# Substitutions in a minibinder against an MpsC domain-containing protein

The target is the Na+-translocating membrane potential-generating system MpsC domain-containing protein from *Paenibacillus oryzisoli*, possibly a single domain of it.

Target sequence: MKREVGFNEILRKIRKDLFGKGPERIHTKFVDNMAVSILYGNMTHSEKFMSQHENGRQMIDEARTKWIRTICLGDDYKPILERYMTNKLVHTFLDFKIEEDMAVSVLVFENKIDLD

Starting binder, 67 residues: MSEEKKREFFRALMEEVGEEYEPEFREFYADRKAAGDEGSYEEILEQFVREKLFGEKPFLYDFYKNN

In silico complex, binder last:
């Protein structure tokens, strides 16, 4: 089994736990010590409603970029990722494009990720 | 946010429960009925939204209250 498959399932579980819904599709590539992922179909019904309002769009952006990074990749989920990857997670970068319902993440690990 | 828009938002939250939280809500509902809650299905569903969705995703509550 490709390491990407298990990695994607951990990402899916994290997002389902936090937002109630996991993404519909995930594509991940490992590049040296980085896991680069694009995730589609993330938004819930409540988020789709909120996106019709400027303040709501700002709140979604904060939740899908900053809040998830602070809470999700802390003590609760970081060890799960690190154990699966046998590699320490050093940095996280996230962004979200509401119009495309598309998230992007770059998870930077301490060492080169073995096998693509 | 007008009262009509708040009702629309709350309706979207209830739909989200049915699609994403159905097993959790069924358990919540059963627990409430076992404890003697006489509320209707919709009343208990509303309480689930307030306790679980707003509790677990504070930005939803902030949006509901401040917009």
């Amino acid at each position: 089994m490709k390491r990407e498959v298990g990695f994607n399932e951990i990402l899916r579980k994290i997002r389902k736990d936090l937002f109630g819904k996991g993404p519909e599709r995930i594509h991940t590539k490992f590049v040296d010590n980085m896991a680069v992922s694009i995730l589609y179909g993330n938004m819930t019904h409540s988020e789709k409603f909120m996106s019709q309002h400027e303040n709501g769009r700002q709140m979604i952006d904060e939740a899908r970029t900053k809040w998830i990074r602070t809470i999700c990749l802390g003590d609760d989920y970081k060890p799960i990722l690190e154990r699966y990857m046998t590699n320490k997670l050093v940095h996280t970068f996230l962004d979200f494009k509401i119009e495309e319902d598309m998230a992007v993440s770059v998870l930077v690990f301490e060492n080169k990720i073995d096998l693509d | 946010m007008s009262e009509e828009k708040k009702r629309e938002f709350f309706r979207a939250l209830m739909e989200e429960v049915g699609e994403e939280y159905e097993p959790e809500f069924r358990e919540f509902y059963a627990d409430r009925k076992a404890a003697g809650d006489e509320g209707s299905y919709e009343e208990i569903l509303e309480q689930f939204v307030r306790e679980k969705l707003f509790g677990e995703k504070p930005f939803l509550y902030d949006f509901y209250k401040n917009n």

All structures and all changes in binding described here were computed, not measured in the lab.

## Phe63 to Gly

The first mutant replaced the binder's Phe63, in its third helix, with glycine. The starting design had no modelled pose that could be trusted, so there were no dependable contacts to list for Phe63.

The predicted effect of this substitution on binding, judged against the parent, was a reduction. The starting design stayed as the parent. Gly63 could not be placed reliably either, so the contacts don't explain the result. Glycine does remove a large aromatic side chain, which may have mattered.

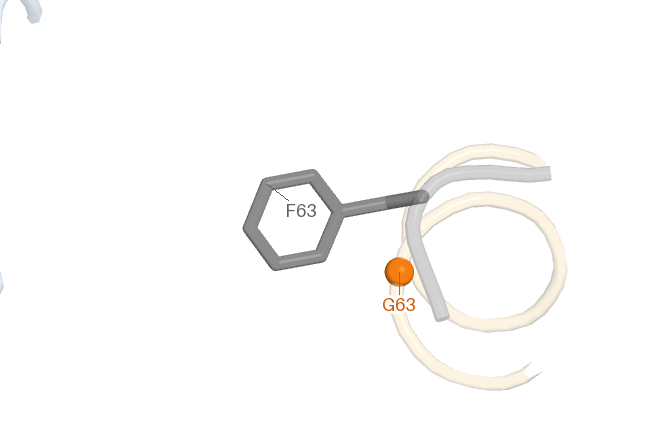
Phe63 to Gly, with the old side chain in gray and the new one in orange, the parent laid onto the mutant's pose; no target residue (these would be blue) is close enough to be drawn. Here and below, any dashes link polar atoms that lie close in one sampled model; some don't hold up in repeat predictions, and the text doesn't count them.

## Glu20 to Asp

Near the end of the binder's first helix, Glu20 became aspartate. The old residue, like the rest of the starting design, had no dependable placement.

In simulations of the complex with the target, the Glu20 to Asp mutant bound far more favorably than the parent, and it became the new parent. Asp20 now sat against the target's Gly20 and Lys21. A negative charge suits Lys21, but glutamate has that too, so the shorter side chain may simply fit better here.

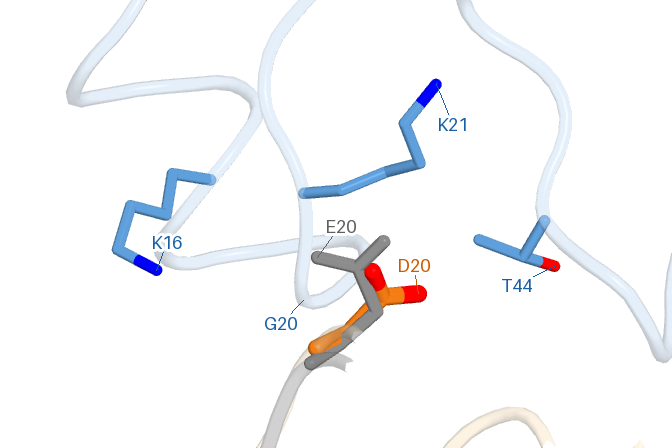
Glu20 to Asp, with the target's Lys16, Gly20, Lys21 and Thr44.

## Glu15 to Lys

Glu15, in the middle of the binder's first helix, rested against the target's His45. This mutant put a lysine there.

The binder bearing Glu15 to Lys was predicted to stick to the target much worse than the parent, so the substitution was dropped. Lys15 made no lasting contact with the target, and the whole modelled pose changed. Reversing the charge may have unsettled the docking in this background, though the contacts don't show how.

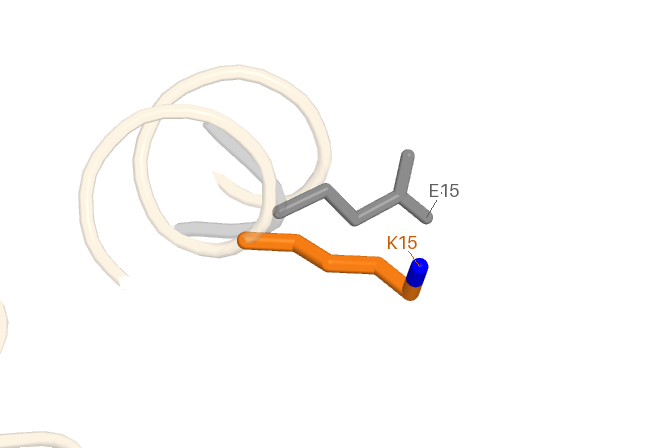
Glu15 to Lys, with the parent laid onto the mutant's pose; no target residue is close enough to be drawn.

## Glu8 to Met

Glu8, on the first helix, lay against the target's Phe49. The substitution to methionine traded a charged side chain for an uncharged, greasy one of similar length.

Against the target, the Glu8 to Met mutant was predicted to perform on par with the parent, which was kept. Met8 held the same contact with Phe49, and the binder's Phe59 picked up one with the target's Glu47. Probably the contact with Phe49 depends little on charge, since either side chain can reach it.

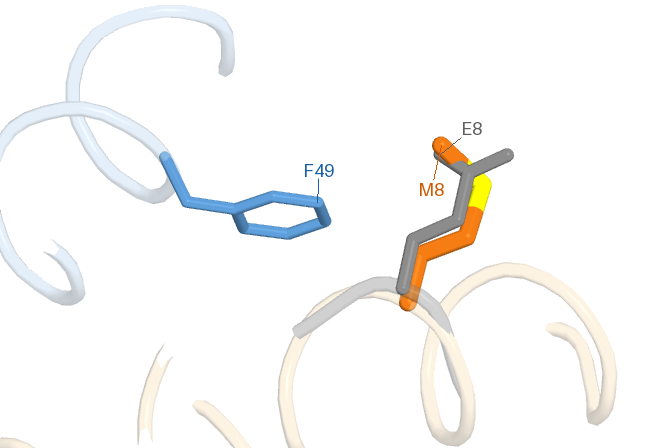
Glu8 to Met, with the target's Phe49.

## Ala12 to Lys, Glu15 to Gln, Glu56 to Arg and Asn67 to Leu

This mutant carried four substitutions. In the parent, Ala12 and Glu15 on the first helix both lay against the target's His45. Glu56, in the second helix, made only slight contact with the target's Asp17 and Trp67, and Asn67, at the binder's tail, hydrogen-bonded to the target's Asn55.

Modeling suggested that, upon these four changes, the binder lost a great deal of affinity for the target. The parent was kept. None of the new residues had a trustworthy position. Lysine is much bulkier than alanine, and leucine's side chain cannot replace asparagine's hydrogen bond, but the blame can't be divided among the four.

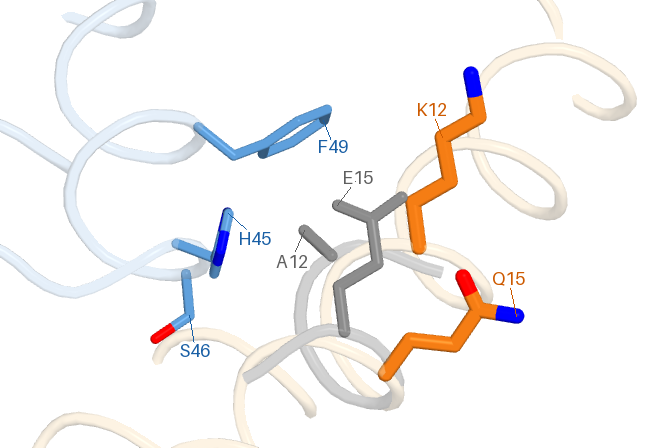
Ala12 to Lys and Glu15 to Gln, laid onto the parent's pose, with the target's His45, Ser46 and Phe49.

## Glu16 to Phe

Glu16, on the first helix, was well occupied in the parent. Its side chain hydrogen-bonded to the target's Thr44 and Ser46, including the backbone of Ser46, and it also touched His45. The substitution was to phenylalanine.

When Glu16 to Phe was introduced into the parent, predicted binding to the target declined sharply, and the parent stood. Phe16 had no reliable placement. The likely reason is polarity: phenylalanine's side chain cannot form the hydrogen bonds that glutamate made.

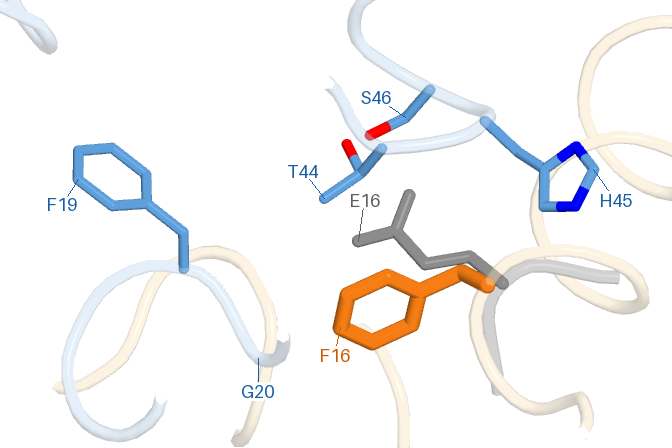
Glu16 to Phe, laid onto the parent's pose, with the target's Phe19, Gly20, Thr44, His45 and Ser46.

## Glu15 to Arg, Asp20 to Asn, Lys57 to Ala and Phe59 to Tyr

Four substitutions came together again. Glu15 touched the target's His45, and Asp20 touched Gly20 and Lys21. Lys57, in the loop before the third helix, lay against the target's Phe19 and hydrogen-bonded to its backbone. Phe59, early in that helix, nestled among the target's Phe19, Met50, Ala63 and Trp67.

The predicted effect of this set on binding, judged against the parent, was a large reduction, and none of it was kept. No new residue could be placed with confidence. Asn20 lacks the negative charge that faced Lys21, and Ala57 is too short to replace lysine's contacts, so either could have contributed. Nothing here isolates Tyr59 or Arg15.

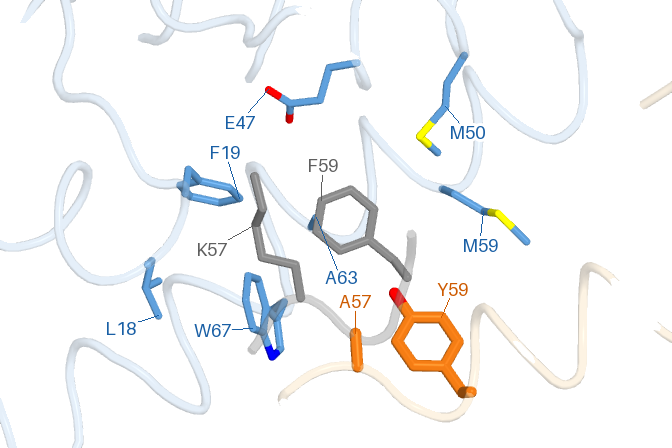
Phe59 to Tyr and Lys57 to Ala, laid onto the parent's pose, with the target's Leu18, Phe19, Glu47, Met50, Met59, Ala63 and Trp67.

## Phe63 to Met

Position 63 came up again, now with a dependable pose to compare. Phe63 was surrounded by the target's Phe49, Met50, His53, Gly56 and Met59. The new residue was methionine.

In simulations of the complex with the target, the Phe63 to Met mutant bound far less favorably than the parent, which was retained. Met63 had no trustworthy position. Methionine is also hydrophobic, so greasiness alone seems not to be enough; the flat aromatic ring may be what this pocket holds.

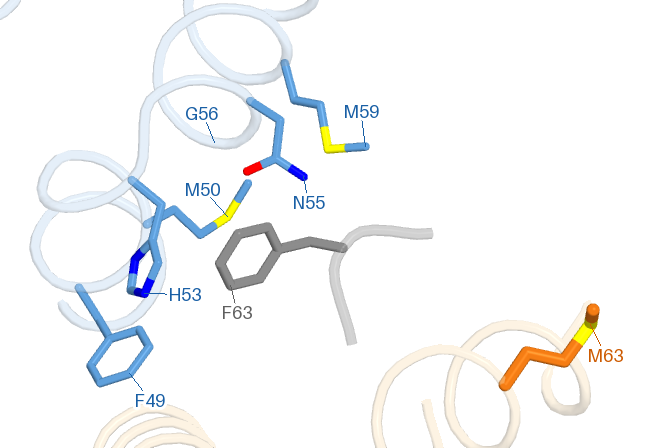
Phe63 to Met, laid onto the parent's pose, with the target's Phe49, Met50, His53, Asn55, Gly56 and Met59.

## Phe63 to Glu

The same Phe63, with the same five target neighbors, was next replaced by glutamate.

The binder bearing Phe63 to Glu was predicted to stick to the target much worse than the parent, so phenylalanine stayed. Glu63 could not be placed reliably. It lacks the ring and also brings a negative charge to a largely hydrophobic patch, which probably costs binding.

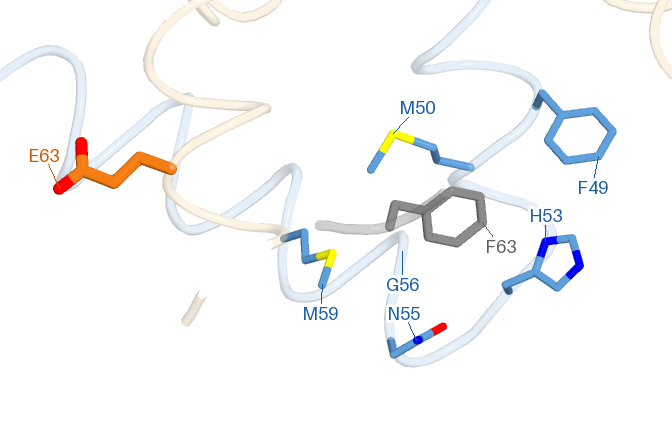
Phe63 to Glu, laid onto the parent's pose, with the target's Phe49, Met50, His53, Asn55, Gly56 and Met59.

## Lys5 to Ile

Lys5, near the start of the first helix, only grazed the target's Phe49. The substitution was to isoleucine.

Against the target, the Lys5 to Ile mutant was predicted to perform better than the parent, and it became the new parent. Ile5 settled against both Phe49 and His53. Elsewhere, the binder's Phe59 reached the target's Glu47, Asp62 reached Met59, and Phe63 reached Asn55. A hydrophobic side chain is likely a better partner for Phe49 than a charged lysine.

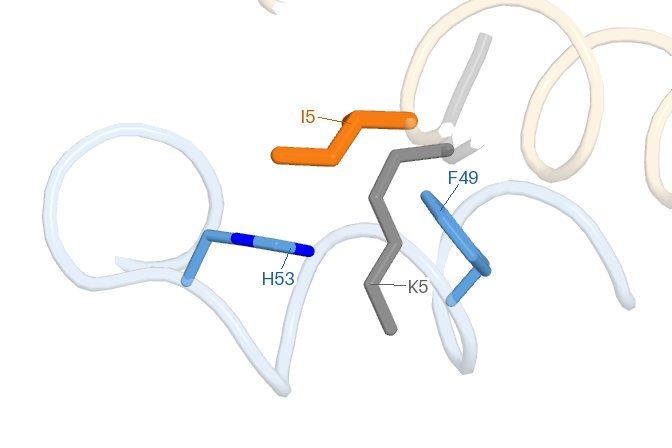
Lys5 to Ile, with the target's Phe49 and His53.

## Glu19 to Asp

Glu19, toward the end of the first helix, hydrogen-bonded to the target's His45 and lay against it. Aspartate is the same acid, one carbon shorter.

Modeling suggested that, upon Glu19 to Asp, the binder retained its affinity for the target, with no gain to justify a switch, so the parent stayed. Asp19 kept both the hydrogen bond and the contact, and the binder's Glu16 also came to touch His45. The shared acidic group probably explains why so little changed.

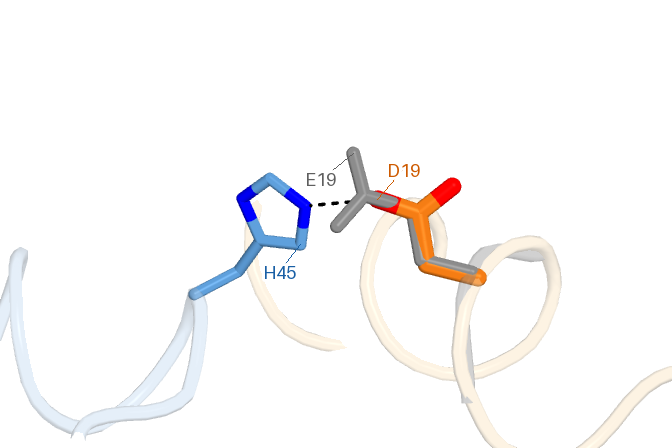
Glu19 to Asp, with the target's His45.

## Glu56 to Ala and Asn66 to Gln

Two residues changed here. Glu56, in the second helix, made slight contact with the target's Trp67. Asn66, near the end of the third helix, did the same with Asn55 and Met59.

When Glu56 to Ala and Asn66 to Gln were introduced into the parent together, predicted binding to the target improved, and both were carried forward. Ala56 still made only light contact, now with Leu18 and Trp67, while Gln66 hydrogen-bonded to Asn55. The binder's Tyr21 also gained a hydrogen bond to the backbone of the target's Gly20. Glutamine's longer reach may have helped, but the two changes were not separated.

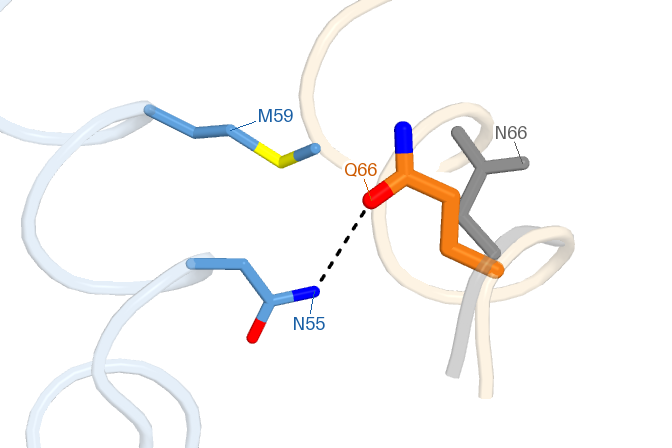
Asn66 to Gln, with the target's Asn55 and Met59.

## Phe9 to Ser, Glu16 to Arg, Asp20 to Glu and Tyr21 to His

All four substitutions fell on the first helix. Phe9 lay against the target's Ser46, Phe49 and Met50. Glu16 held its hydrogen bonds to Thr44 and Ser46, and Asp20 its contacts with Gly20 and Lys21. Tyr21 hydrogen-bonded to the backbone of the target's Phe19 and Gly20.

The predicted effect of this set on binding, judged against the parent, was a large reduction, and the parent was kept. None of the four new residues had a dependable position. Serine is small and polar where Phe9 had been large and hydrophobic, and arginine reverses Glu16's charge. Either is a plausible cause, but neither was isolated.

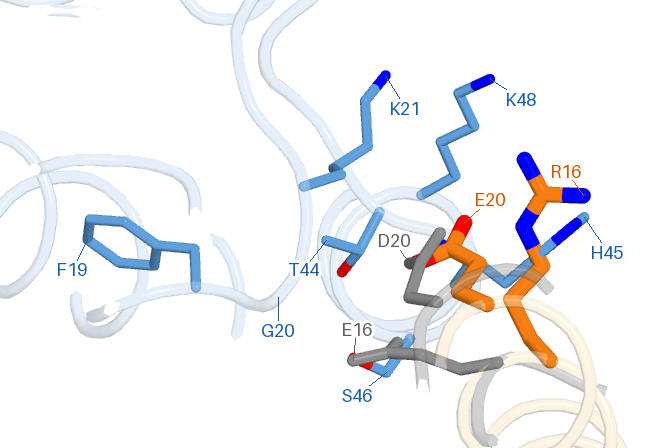
Glu16 to Arg and Asp20 to Glu, laid onto the parent's pose, with the target's Phe19, Gly20, Lys21, Thr44, His45, Ser46 and Lys48.

## Glu16 to Arg and Phe59 to Leu

Glu16 to Arg returned, this time alongside Phe59 to Leu. Glu16 was still hydrogen-bonded to the target's Thr44 and Ser46, and Phe59 was in contact with Phe19, Glu47, Met50, Ala63 and Trp67.

In simulations of the complex with the target, this double mutant bound far less favorably than the parent, which was retained. Neither new side chain could be placed reliably. Arginine cannot stand in for glutamate's acidic group, and leucine has no aromatic ring, so both changes are suspects.

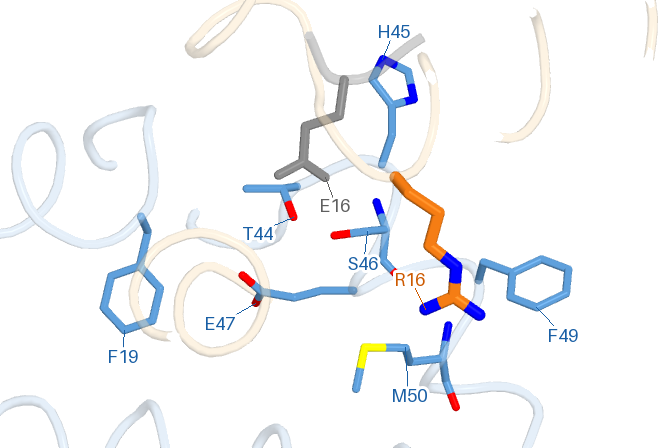
Glu16 to Arg, laid onto the parent's pose, with the target's Phe19, Thr44, His45, Ser46, Glu47, Phe49 and Met50.

## Ile5 to Glu, Ala12 to Arg, Asp20 to Glu and Ala56 to Tyr

In the parent, Ile5 lay against the target's Phe49 and His53, and Asp20 against Gly20 and Lys21. Ala12 made slight contact with His45, Ser46 and Phe49, as Ala56 did with Leu18 and Trp67. All four were replaced at once.

The binder bearing these substitutions was predicted to stick to the target much worse than the parent, and all were dropped. No new residue had a trustworthy placement. Glu5 puts a charge where a hydrophobic side chain had been, and Arg12 and Tyr56 are far bulkier than alanine. Their shares can't be told apart.

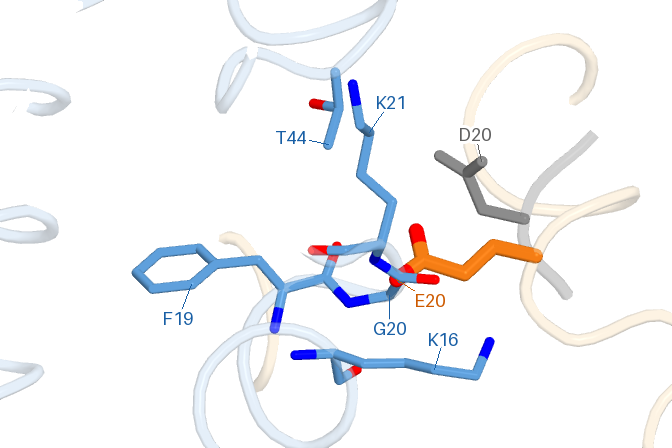
Asp20 to Glu, laid onto the parent's pose, with the target's Lys16, Phe19, Gly20, Lys21 and Thr44.

## Leu60 to Phe

Leu60, in the third helix, made only light contact with the target's Ser46 and Met50. The substitution was to the larger phenylalanine.

Against the target, the Leu60 to Phe mutant was predicted to perform much worse than the parent, so leucine stayed. Phe60 had no reliable position. The old contacts were too slight to account for so large a loss; the extra bulk may not fit at this spot.

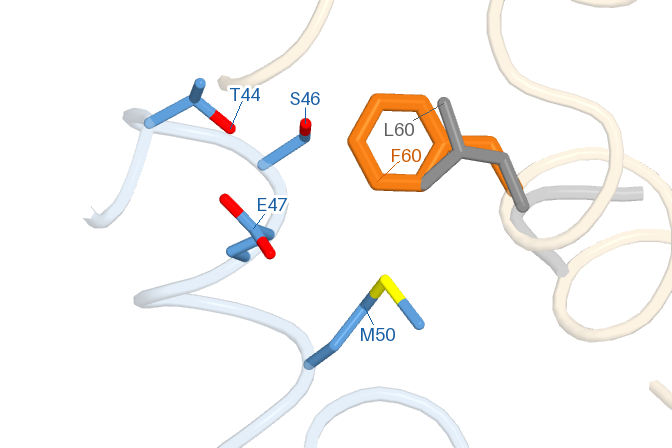
Leu60 to Phe, with the target's Thr44, Ser46, Glu47 and Met50.

## Glu15 to Lys, Phe59 to Tyr, Asp62 to Glu and Asn67 to Gln

Glu15 now only brushed the target's His45. Phe59 touched Phe19, Glu47, Met50, Ala63 and Trp67, Asp62 touched Met59, and Asn67 made slight contact with Asn55. All four were substituted together.

Modeling suggested that, upon these changes, the binder gained affinity for the target, and the mutant was adopted. Lys15 lay more firmly against His45. Tyr59 kept every contact of Phe59, added Met59 and hydrogen-bonded to Glu47. Glu62 and Gln67 touched the same residues as before, and the binder's Leu60 now rested against Ser46. Tyrosine's hydroxyl, which phenylalanine lacks, is a likely contributor, but no single change can be credited.

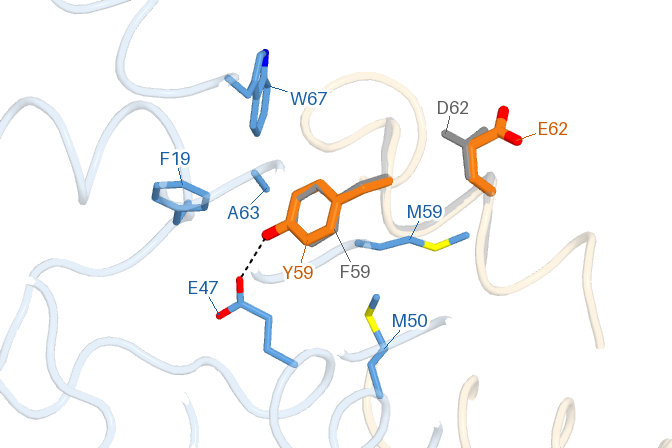
Phe59 to Tyr and Asp62 to Glu, with the target's Phe19, Glu47, Met50, Met59, Ala63 and Trp67.

## The best design

That last mutant was the best overall, predicted to bind far better than the starting design, with a confidently modelled interface.

Final binder: MSEEIKREFFRALMKEVGEDYEPEFREFYADRKAAGDEGSYEEILEQFVREKLFGAKPYLYEFYKQQ

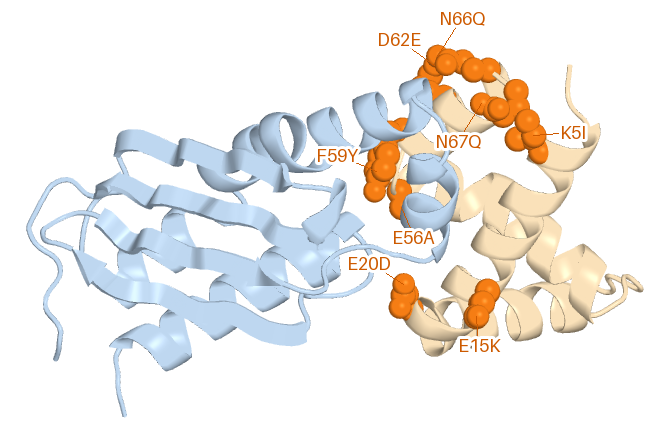
The whole final complex, with the target in pale blue, the binder in pale orange, and the side chains that differ from the start as orange spheres.

## What this target wants from a binder

The predictions favor a binder that lays its first and third helices across the target, with hydrophobic side chains over the greasy patch and acidic or hydrogen-bonding ones around its rim.

Position 63 carries the clearest lesson. It wants phenylalanine, facing the target's Phe49, Met50, His53, Asn55, Gly56 and Met59; glycine, methionine and glutamate each lost predicted binding on their own. Position 59 also seems to want an aromatic residue. Tyrosine was in the best design, yet also in a failed set, so its own effect is unsettled. At position 5, isoleucine was favored over lysine against Phe49. Leucine should stay at position 60, where phenylalanine was costly.

On the polar side, Glu16 matters for its hydrogen bonds to Thr44 and Ser46: phenylalanine alone was very damaging, and arginine appeared only in failing sets. Asp20, beside Lys21, was strongly favored over glutamate. Position 19 needs an acid to meet His45, and either length serves. Position 8 tolerates glutamate or methionine.

Some advice must stay tentative. Lysine at position 15 was harmful alone in an early background but present in the best design, so its value depends on its surroundings. Small residues at positions 12 and 56, Phe9, Tyr21, Lys57 and Gln66 all fit the favored pose, but were tested only in combination. Overall, the predictions advise against charge in the hydrophobic patch at position 63, loss of the acid at position 16, and added bulk at position 60.